# Reading a minibinder interface on a Lachnospiraceae molecular chaperone, one replacement at a time

The target is a molecular chaperone from unclassified Lachnospiraceae, and the sequence shown may be only one of its domains.

Target sequence: MEDIRTQQIEAVEVLKDYNERLVRSMKNIIPELEGDRKKDTDKFLDEIIKGINWEIGILNGTMELINEGEERVKKEEINGSILKLSKALEGKQDHEIATSLKETLPVFENFGKVAEEVLKLVK

Starting minibinder, 63 residues: MAKKKKKDYLELNLKGKTFETEEEAIEFFKAFNEHLGDGISEKEIKRSVRARFEVVKQLKENQ

Folding the sequences together gives this model.
Amino acid sequence: MEDIRTQQIEAVEVLKDYNERLVRSMKNIIPELEGDRKKDTDKFLDEIIKGINWEIGILNGTMELINEGEERVKKEEINGSILKLSKALEGKQDHEIATSLKETLPVFENFGKVAEEVLKLVK
Amino acid sequence: MAKKKKKDYLELNLKGKTFETEEEAIEFFKAFNEHLGDGISEKEIKRSVRARFEVVKQLKENQ
């Protein structure tokens, strides 16, 4: 059985890899929501929403490691961004959702950078 | 004032869109990776899912 720190390191590896795909998916769906809708845009959006929640779970499970030594992730900024996105999704207007995703992107791009930085420090 | 012992994690997520079991998550990742055109093996998906569930389990046990 692995110790807690080893499990967190492995989860940060998962975070780094998945985050690149999640960010790419957000970038891909934005023009679809801005007018270039495809037959599967709704399904794609649903997948992105589930992916965001998945990544939040990883962040919660690894926050202690990620912020070890210095605060790399500020939960208040993330909660604020997620709340805005949640409100846009409830409004169900494509352009509002796209705008919120554009604002969400840099927050999630930062998670990839943080994961990479943490892995360099602990490996 | 309030006690913020071990409850100071991200508690917001997008409502109703989460997974309770490893099997649900594995099926999600198969579909998501297919949508992106990424050829990630089922073995790699299972490993990643397990790693994530383990850190969530540890989080609950340390609260």
């Amino acid at each position: 059985m692995e110790d807690i720190r080893t499990q967190q390191i492995e989860a940060v590896e998962v975070l780094k890899d998945y985050n690149e795909r999640l960010v790419r998916s957000m970038k891909n769906i934005i023009p679809e929501l801005e007018g270039d809708r495809k037959k599967d845009t709704d399904k794609f959006l649903d997948e992105i929403i589930k992916g965001i929640n998945w990544e939040i779970g990883i962040l919660n499970g690894t926050m202690e490691l990620i912020n070890e030594g210095e605060e790399r992730v500020k939960k208040e900024e993330i909660n604020g961004s997620i709340l805005k996105l949640s409100k846009a999704l409830e409004g169900k207007q494509d352009h509002e959702i796209a705008t919120s995703l554009k604002e969400t992107l840099p927050v999630f791009e930062n998670f990839g950078k943080v994961a990479e930085e943490v892995l360099k420090l602990v490996k | 004032m309030a006690k913020k012992k071990k409850k100071d994690y991200l508690e917001l997520n997008l409502k109703g869109k989460t997974f309770e079991t490893e099997e649900e998550a594995i099926e999600f990742f198969k579909a998501f990776n297919e949508h992106l055109g990424d050829g990630i093996s089922e073995k790699e998906i299972k490993r990643s899912v397990r790693a994530r569930f383990e850190v969530v389990k540890q989080l609950k046990e340390n609260q």

Everything below is computed: the structures are models, and each verdict comes from a structure prediction model's view of the interface, not from a binding experiment.

## The first loop and the Trp54 surface

The first candidate took the starting design as its template and combined L14M, L36E and Q58F. In the template, loop residue Leu14 sat among the target's Ile49, Ile52, Leu85, Ser86 and Leu89, with its backbone hydrogen-bonded to Asn53. Leu36, on helix 1, lay against the target's Arg21 and Ser25, while Gln58, on helix 2, made only light contact with Ile4 and Gln7. The candidate came out behind in the prediction, so the starting design stayed. The model could not place the variant reliably, which leaves no new contacts to read and no way to divide the blame.

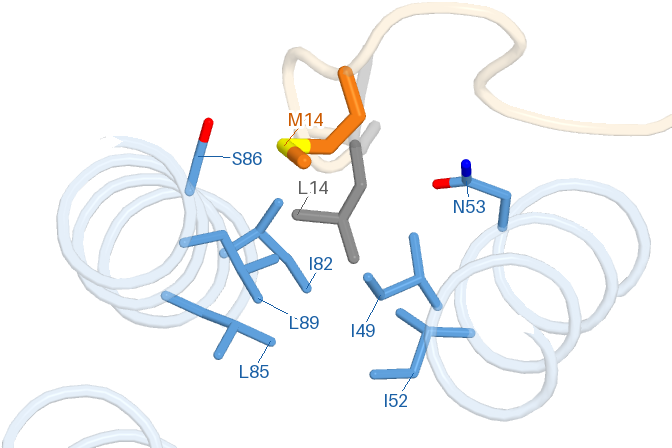
L14M, with the variant laid onto the earlier design's pose: old side chain gray, new one orange, and target residues including Ile49, Ile52, Leu85 and Leu89 blue. Only one of the repeated predictions is pictured each time, with dashes for its possible hydrogen bonds; only those that persist from model to model count as bonds in the text.

Next came D8Y + K17S + D38Q, three loop replacements that each removed a charge. Asp8 had formed a salt bridge with the target's Lys75, Lys17 one with Asp46, and Asp38 one with Arg24. Lys17 also lay along Ile49 and Lys50, and its backbone bonded to Asn53. This candidate was also behind, and the template did not change. Again the placement was unreliable; losing three charge pairs at once is a plausible reason, but only an inference.

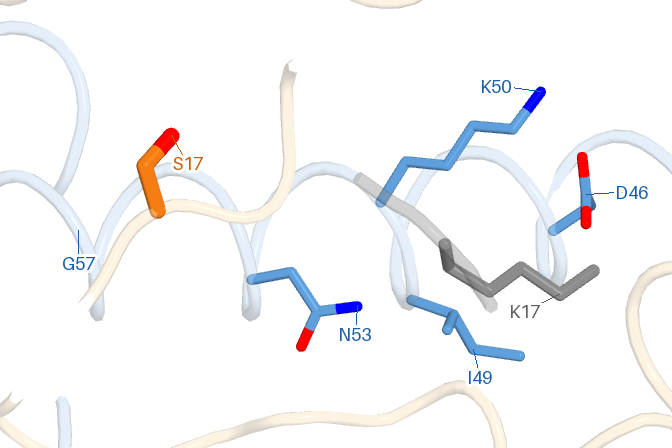
K17S, with the variant laid onto the earlier design's pose, near the target's Asp46, Ile49, Lys50 and Asn53.

The third candidate, D8K + R52L + Q58K, revisited Asp8 and its salt bridge to Lys75. It also changed Arg52 on helix 2, which rested on the target's Trp54 and Ile58, and the lightly engaged Gln58. The prediction put it level with the template, so nothing was carried forward. Lys8 kept only a faint contact with Lys75, as expected when two positive charges meet. Leu52 reached Val14, Tyr18 and Trp54, and Lys58 gained a salt bridge to the target's Glu2. The whole pose shifted, so gains and losses cannot be assigned cleanly.

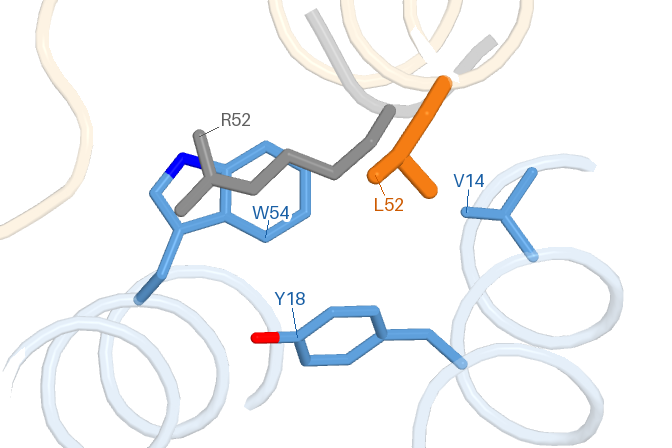
R52L, with the old binder laid onto the new pose, beside the target's Val14, Tyr18 and Trp54.

Still on the starting design, the next candidate was D8Y + F32H + R52F. Besides the contacts of Asp8 and Arg52 already described, it altered Phe32 on helix 1, which packed against the target's Tyr18, Arg21, Ser25 and Glu47. It came out far ahead, and all three replacements entered the template. Tyr8 touched Met63 and Lys75, with a backbone hydrogen bond to Asn60. His32 hydrogen-bonded to Tyr18 and Ser25 while still lying on Tyr18 and Glu47, and Phe52 covered Trp54, Gly57 and Ile58. A polar, aromatic histidine plausibly suits that mixed pocket, but the gain belongs to the set.

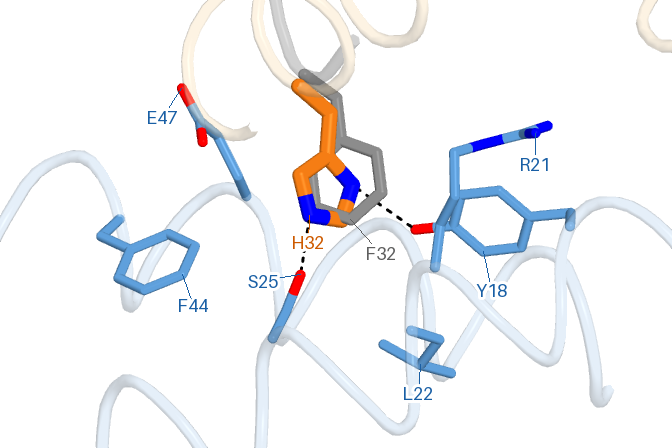
F32H, shown with target residues including Tyr18, Arg21, Ser25 and Glu47.

N13D was then tried alone. Asn13, in the binder's first loop, had only brushed the target's Ser86. The candidate came out level with the template, and the asparagine was kept. Asp13 made an equally slight contact, now with Asn53. A residue that touches so little probably has little to lose.

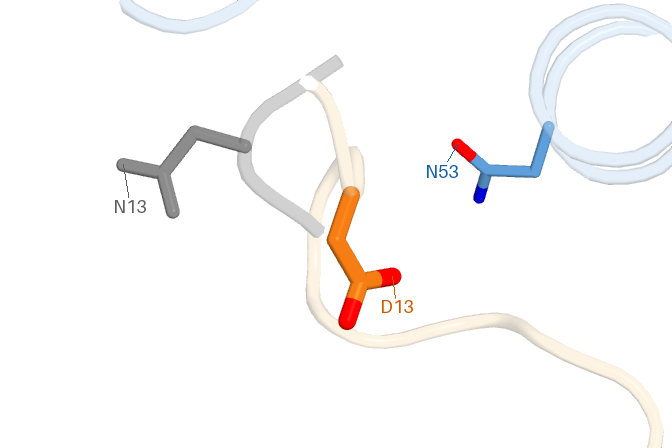
N13D, with the old binder laid onto the new pose, beside the target's Asn53.

## Helix 1 near Asp40, helix 2 over Trp54

H35R + F52Q came next. His35, on helix 1, lay against the target's Asp40, Phe44 and Glu47 and hydrogen-bonded to both acids. Phe52 covered Trp54, Gly57 and Ile58. The pair came out behind, and the template held. Arg35 made salt bridges with Glu32 and Asp40 but sat close to the target's Lys38 and gave up Glu47. Gln52 bonded to the backbone of Trp54 and lost its contact with Gly57. One likely factor is that glutamine offers less nonpolar surface than phenylalanine, though the two changes were not separated.

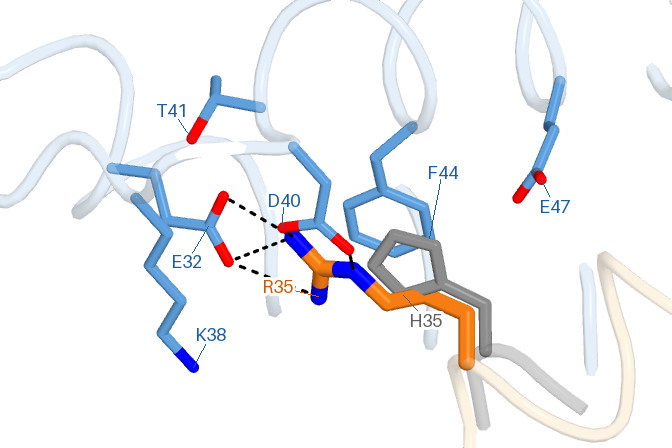
H35R, with target residues including Glu32, Lys38, Asp40, Phe44 and Glu47.

The following candidate, H32F + H35R + E54R, restored the starting phenylalanine at 32, repeated the arginine at 35, and replaced Glu54, a helix 2 residue hydrogen-bonded to the target's Gln7. It too fell behind, and the template stayed. Phe32 packed on Tyr18, Arg21, Leu22 and Ser25 but had no hydrogen bonds. Arg35 behaved as before, and Arg54 gained salt bridges to Glu2 and Glu10. Those added charge pairs did not translate into a better prediction, and the contacts alone do not say why.

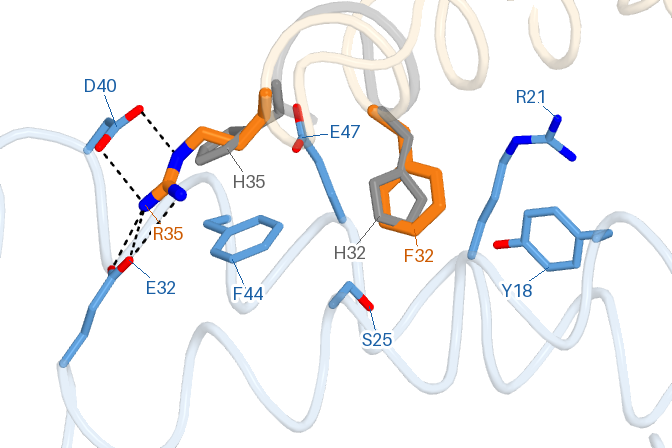
H32F + H35R, with target residues including Tyr18, Ser25, Glu32, Asp40 and Glu47.

F52R then tested position 52 by itself, returning the starting arginine to where Phe52 met Trp54, Gly57 and Ile58. The candidate came out behind, so Phe52 remained. Arg52 hydrogen-bonded to the backbone of Trp54 and still touched Trp54 and Ile58, but not Gly57. With no other replacement involved, this is direct evidence that the model preferred phenylalanine here, probably because an aromatic ring suits a surface built around tryptophan.

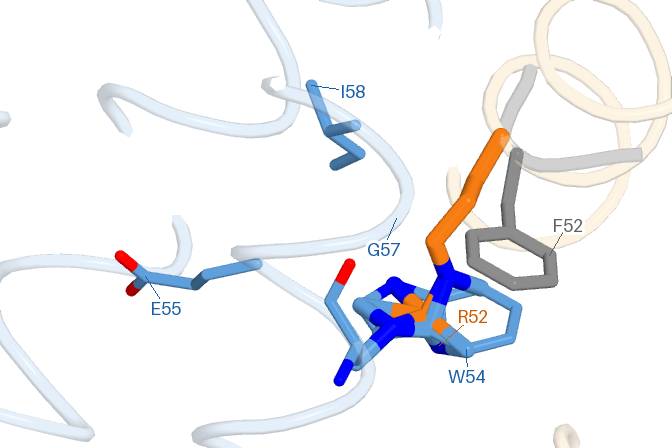
F52R, beside the target's Trp54, Glu55, Gly57 and Ile58.

## The loop at Leu89 and the polar side of helix 1

K15L was another single replacement. Lys15, in the first loop, had no lasting contact with the target. The candidate came out ahead, and Leu15 joined the template. The new side chain packed on the target's Leu89, and neighboring Leu14 also picked up Ile82. The simplest inference is that a greasy side chain put an idle position to work beside a greasy patch.

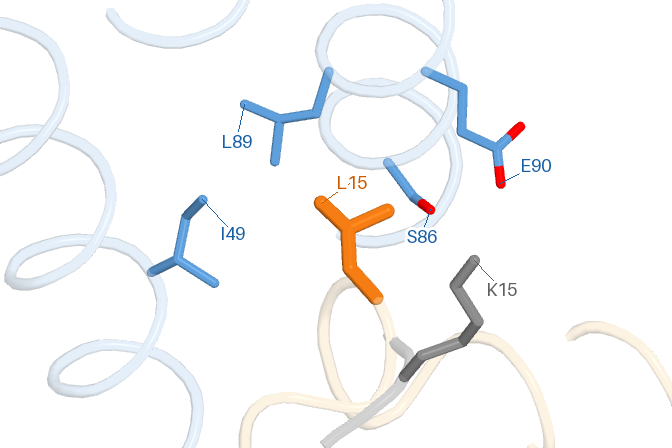
K15L, with the old binder laid onto the new pose, near the target's Ile49, Ser86, Leu89 and Glu90.

N33Q + H35Y + R47K followed. Asn33 hydrogen-bonded to the target's Arg21; His35 lay on Asp40, Phe44 and Glu47 and bonded to Glu47; Arg47, on helix 2, held salt bridges to Glu10 and Glu13 and packed on Val14. The candidate came out far behind and was dropped. Gln33 lost its partner, Tyr35 bonded to Glu32 and Asp40 but left Glu47, and Lys47 only grazed Glu13 and Val14. The loss of established polar contacts may explain the drop, with no single change identifiable as the cause.

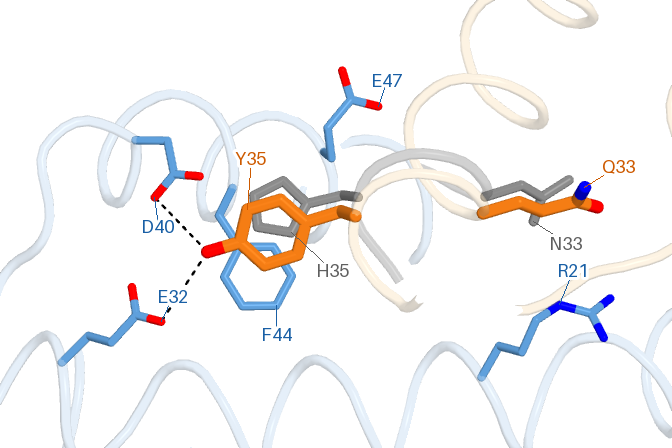
N33Q + H35Y, with target residues Arg21, Glu32, Asp40, Phe44 and Glu47.

L15E + H32V + E54D was next. It altered the Leu15 contact with Leu89, the His32 hydrogen bonds to Tyr18 and Ser25, and Glu54's slight touch on Gln7. The result was far behind, and the template was unchanged. Glu15 still lay on Leu89, Val32 barely reached Tyr18 and Glu47, and Asp54 was as marginal as its predecessor. Valine cannot form side-chain hydrogen bonds, which may have contributed.

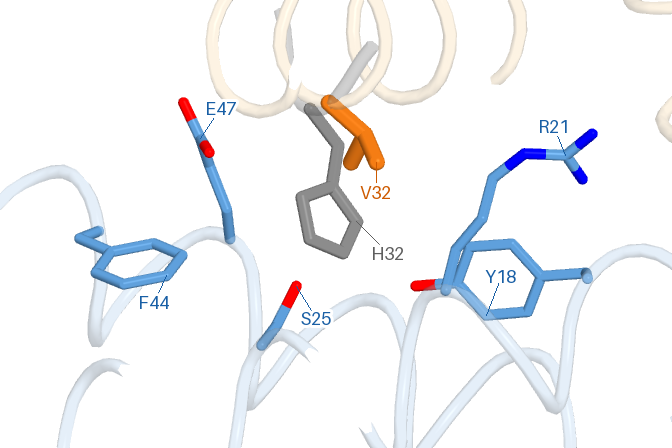
H32V, with target residues including Tyr18, Arg21, Ser25 and Glu47.

F19E + H32Y brought a loop change together with another trial of position 32. Phe19 packed on the target's Lys50 and Trp54, and His32 kept the contacts just described. This candidate was far behind and left the template alone. The model gave no dependable placement, so neither new side chain can be judged; putting a charge where Phe19 had met Trp54 is one possible cause.

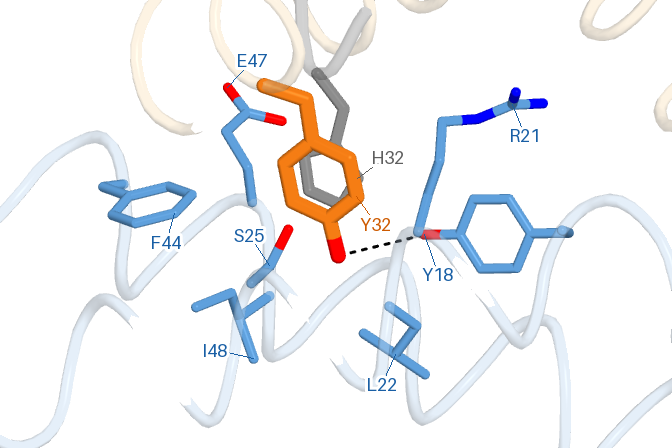
H32Y, with target residues including Tyr18, Arg21, Ser25, Phe44 and Glu47.

The next candidate, R47Y + F52P, stayed on helix 2. It replaced Arg47, with its salt bridges to Glu10 and Glu13, and Phe52, with its cover over Trp54, Gly57 and Ile58. It landed far behind, and both original residues stayed. No trustworthy pose emerged. Proline commonly disrupts helices, so F52P may have disturbed more than its own contacts.

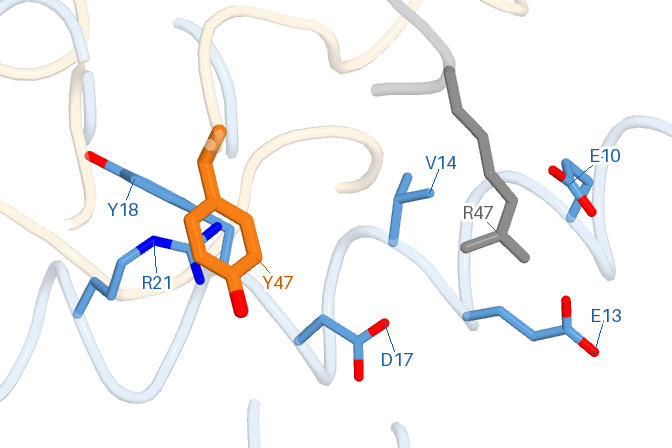
R47Y, with the variant laid onto the earlier design's pose, near target residues including Glu10, Glu13 and Val14.

## The aromatic face of helix 1

F19L + F28Y + S48T touched three places. Phe19 met Lys50 and Trp54; Phe28, on helix 1, packed on the target's Tyr18, Glu47, Lys50 and Gly51; Ser48, on helix 2, was lightly placed near Val14 and Trp54. The candidate came out far behind. Leu19 kept Trp54 but lost Lys50. Tyr28 gained hydrogen bonds to Tyr18 and to the backbones of Glu47 and Gly51, and Thr48 packed more firmly on Val14 and Trp54. Such contacts look favorable on paper, and they do not account for the size of the drop.

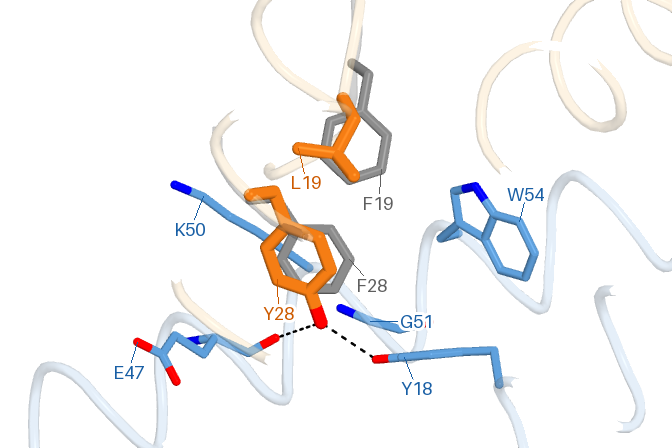
F19L + F28Y, with target residues Tyr18, Glu47, Lys50, Gly51 and Trp54.

Y8K + F29V came after it. By now Tyr8 had no steady contact in the template, while Phe29, on helix 1, packed on the target's Tyr18 and Trp54. The candidate was behind, and neither replacement was kept. Lys8 was equally idle, and Val29 only grazed Trp54. Valine is smaller and not aromatic, so weaker coverage of that surface is the likelier problem.

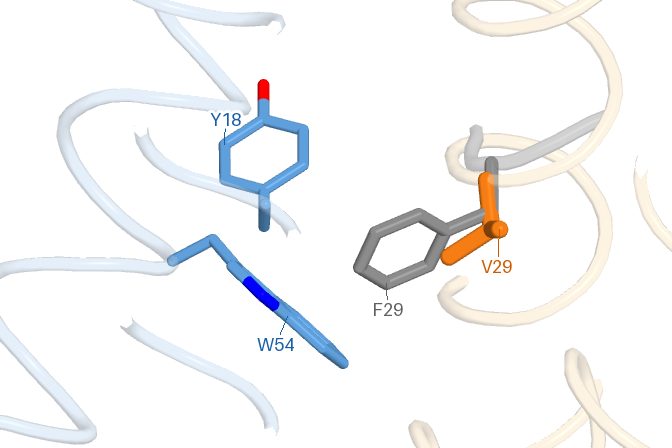
F29V, beside the target's Tyr18 and Trp54.

Y8D + L59F returned the starting aspartate to idle position 8 and enlarged Leu59, near the end of helix 2, which packed on the target's Asn60. It came out ahead, and both changes joined the template. Asp8 again lay against Lys75, while Phe59 covered Asn60 and Gly61. Opposite charges at 8 and a larger side chain at 59 both make sense, but the credit is shared.

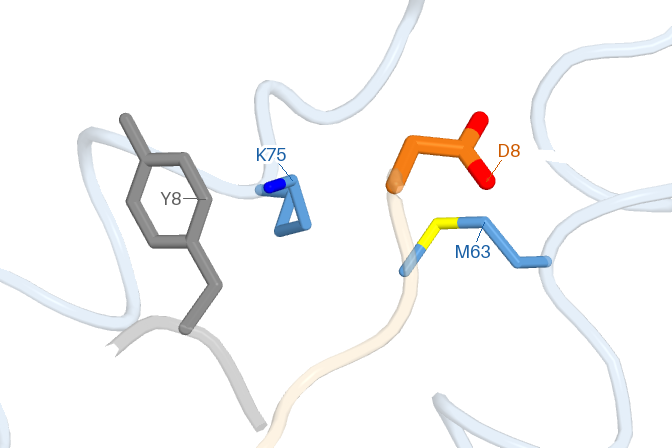
Y8D, with the old binder laid onto the new pose, near the target's Met63 and Lys75.

## Helix 2 against Ala11 and its neighbors

L12Y + D38Y + V55K altered two loops and helix 2. Leu12 packed on the target's Asn79 and Leu83. Asp38 paired with Arg24 and lay on Arg21, though near Glu20, a like charge. Val55 sat among Gln7, Ala11, Ile58 and Gly61. The candidate came out far behind and the template stood. With no reliable pose, the cause stays open, though a charged lysine in Val55's largely nonpolar setting is a reasonable suspect.

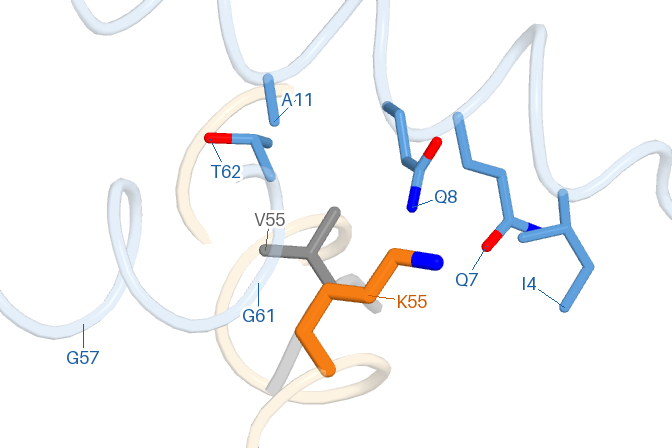
V55K, with target residues including Gln7, Ala11, Gly57 and Gly61.

F29L + A31H + S48M tested Phe29 again, along with Ala31, which barely met the target's Lys43 and Glu47, and Ser48, whose backbone hydrogen-bonded to Trp54. It came out behind and was not adopted. Leu29 still touched Tyr18 and Trp54, His31 remained marginal, and Met48 packed on Val14 without the backbone bond. Nearby, Arg47 lost its salt bridge to Glu13, a possible cost of the bulkier methionine.

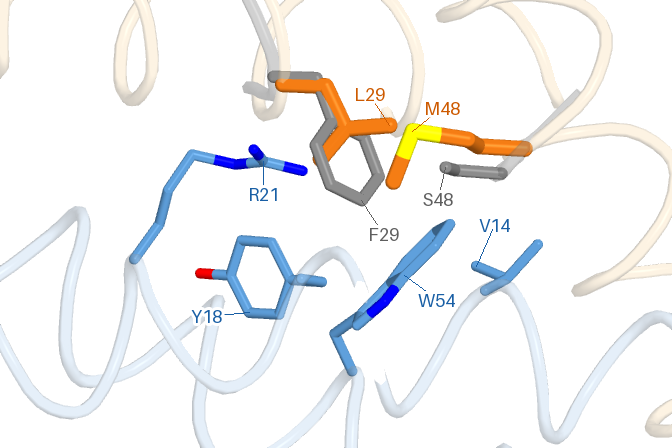
F29L + S48M, with target residues Val14, Tyr18, Arg21 and Trp54.

Y9L + N13Y + A51D replaced two lightly engaged loop residues and Ala51, a small helix 2 residue packed on the target's Ala11. Tyr9 had brushed Asn60, Lys75 and Asn79; Asn13 had brushed Asn53 and Ile56. The candidate was far behind, and the template survived. Leu9 gained a backbone bond to Asn79, and Tyr13 packed on Asn53. Asp51 touched Val14 but sat close to Glu10, and that repulsion is a plausible cause.

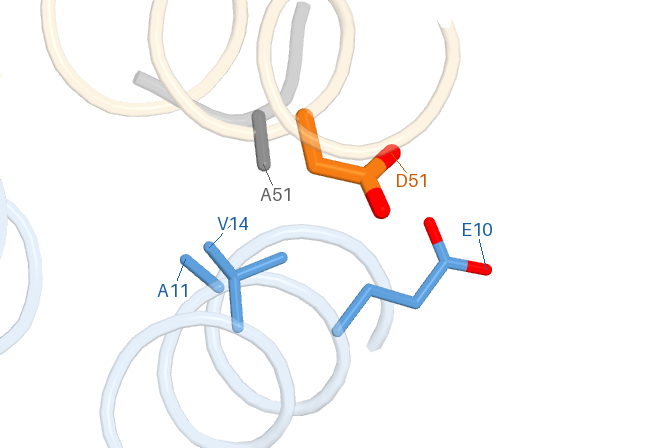
A51D, beside the target's Glu10, Ala11 and Val14.

## The design that came through

The best design overall was the template carrying K15L, F32H, R52F and L59F relative to the start, with Asp8 back in place. It came out far ahead of the starting design, with a confidently predicted interface.

Final sequence: MAKKKKKDYLELNLLGKTFETEEEAIEFFKAHNEHLGDGISEKEIKRSVRAFFEVVKQFKENQ

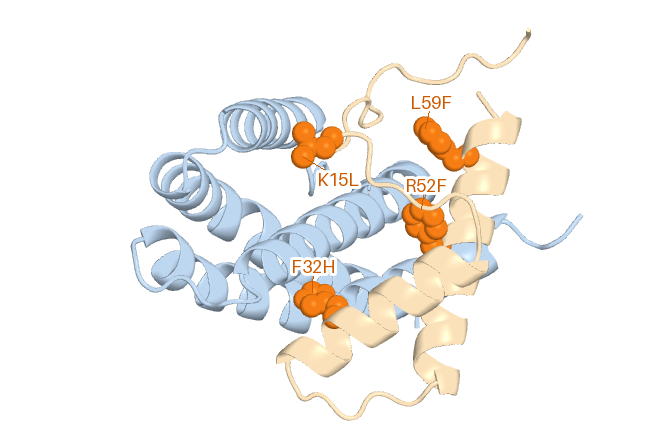
The whole final complex, with the target pale blue, the binder pale orange, and the side chains that differ from the start as orange spheres.

## What this target wants from a binder

The predictions favor a nonpolar first loop. Leu10, Leu12, Leu14 and Leu15 line a surface that includes the target's Ile49, Ile52, Leu59, Leu83, Leu85 and Leu89. Leu15 has the clearest support, because K15L was tested alone.

Around Trp54, they favor aromatic side chains: Phe19, Phe28, Phe29 and Phe52. Position 52 is the best established, since reverting it to arginine alone cost ground. The evidence at 19, 28 and 29 comes from combinations.

Polar groups matter at particular spots. His32 near Tyr18 and Ser25, Asn33 near Arg21, His35 near Glu47 and Arg47 near Glu10 and Glu13 all held their places, though always against grouped replacements. Lys17 opposite Asp46 and Asp38 opposite Arg24 fit the same charge logic, with the same doubt. Position 8 remains unsettled, and N13D hardly mattered.

On helix 2, a small residue at 51, a nonpolar one at 55 and a large aromatic at 59 look sensible. The predictions advise against proline at 52, acid at 51 beside Glu10, and lysine at 55, all with the caution due to changes made in company. They also warn against counting contacts: new salt bridges and hydrogen bonds often appeared in candidates that fell behind.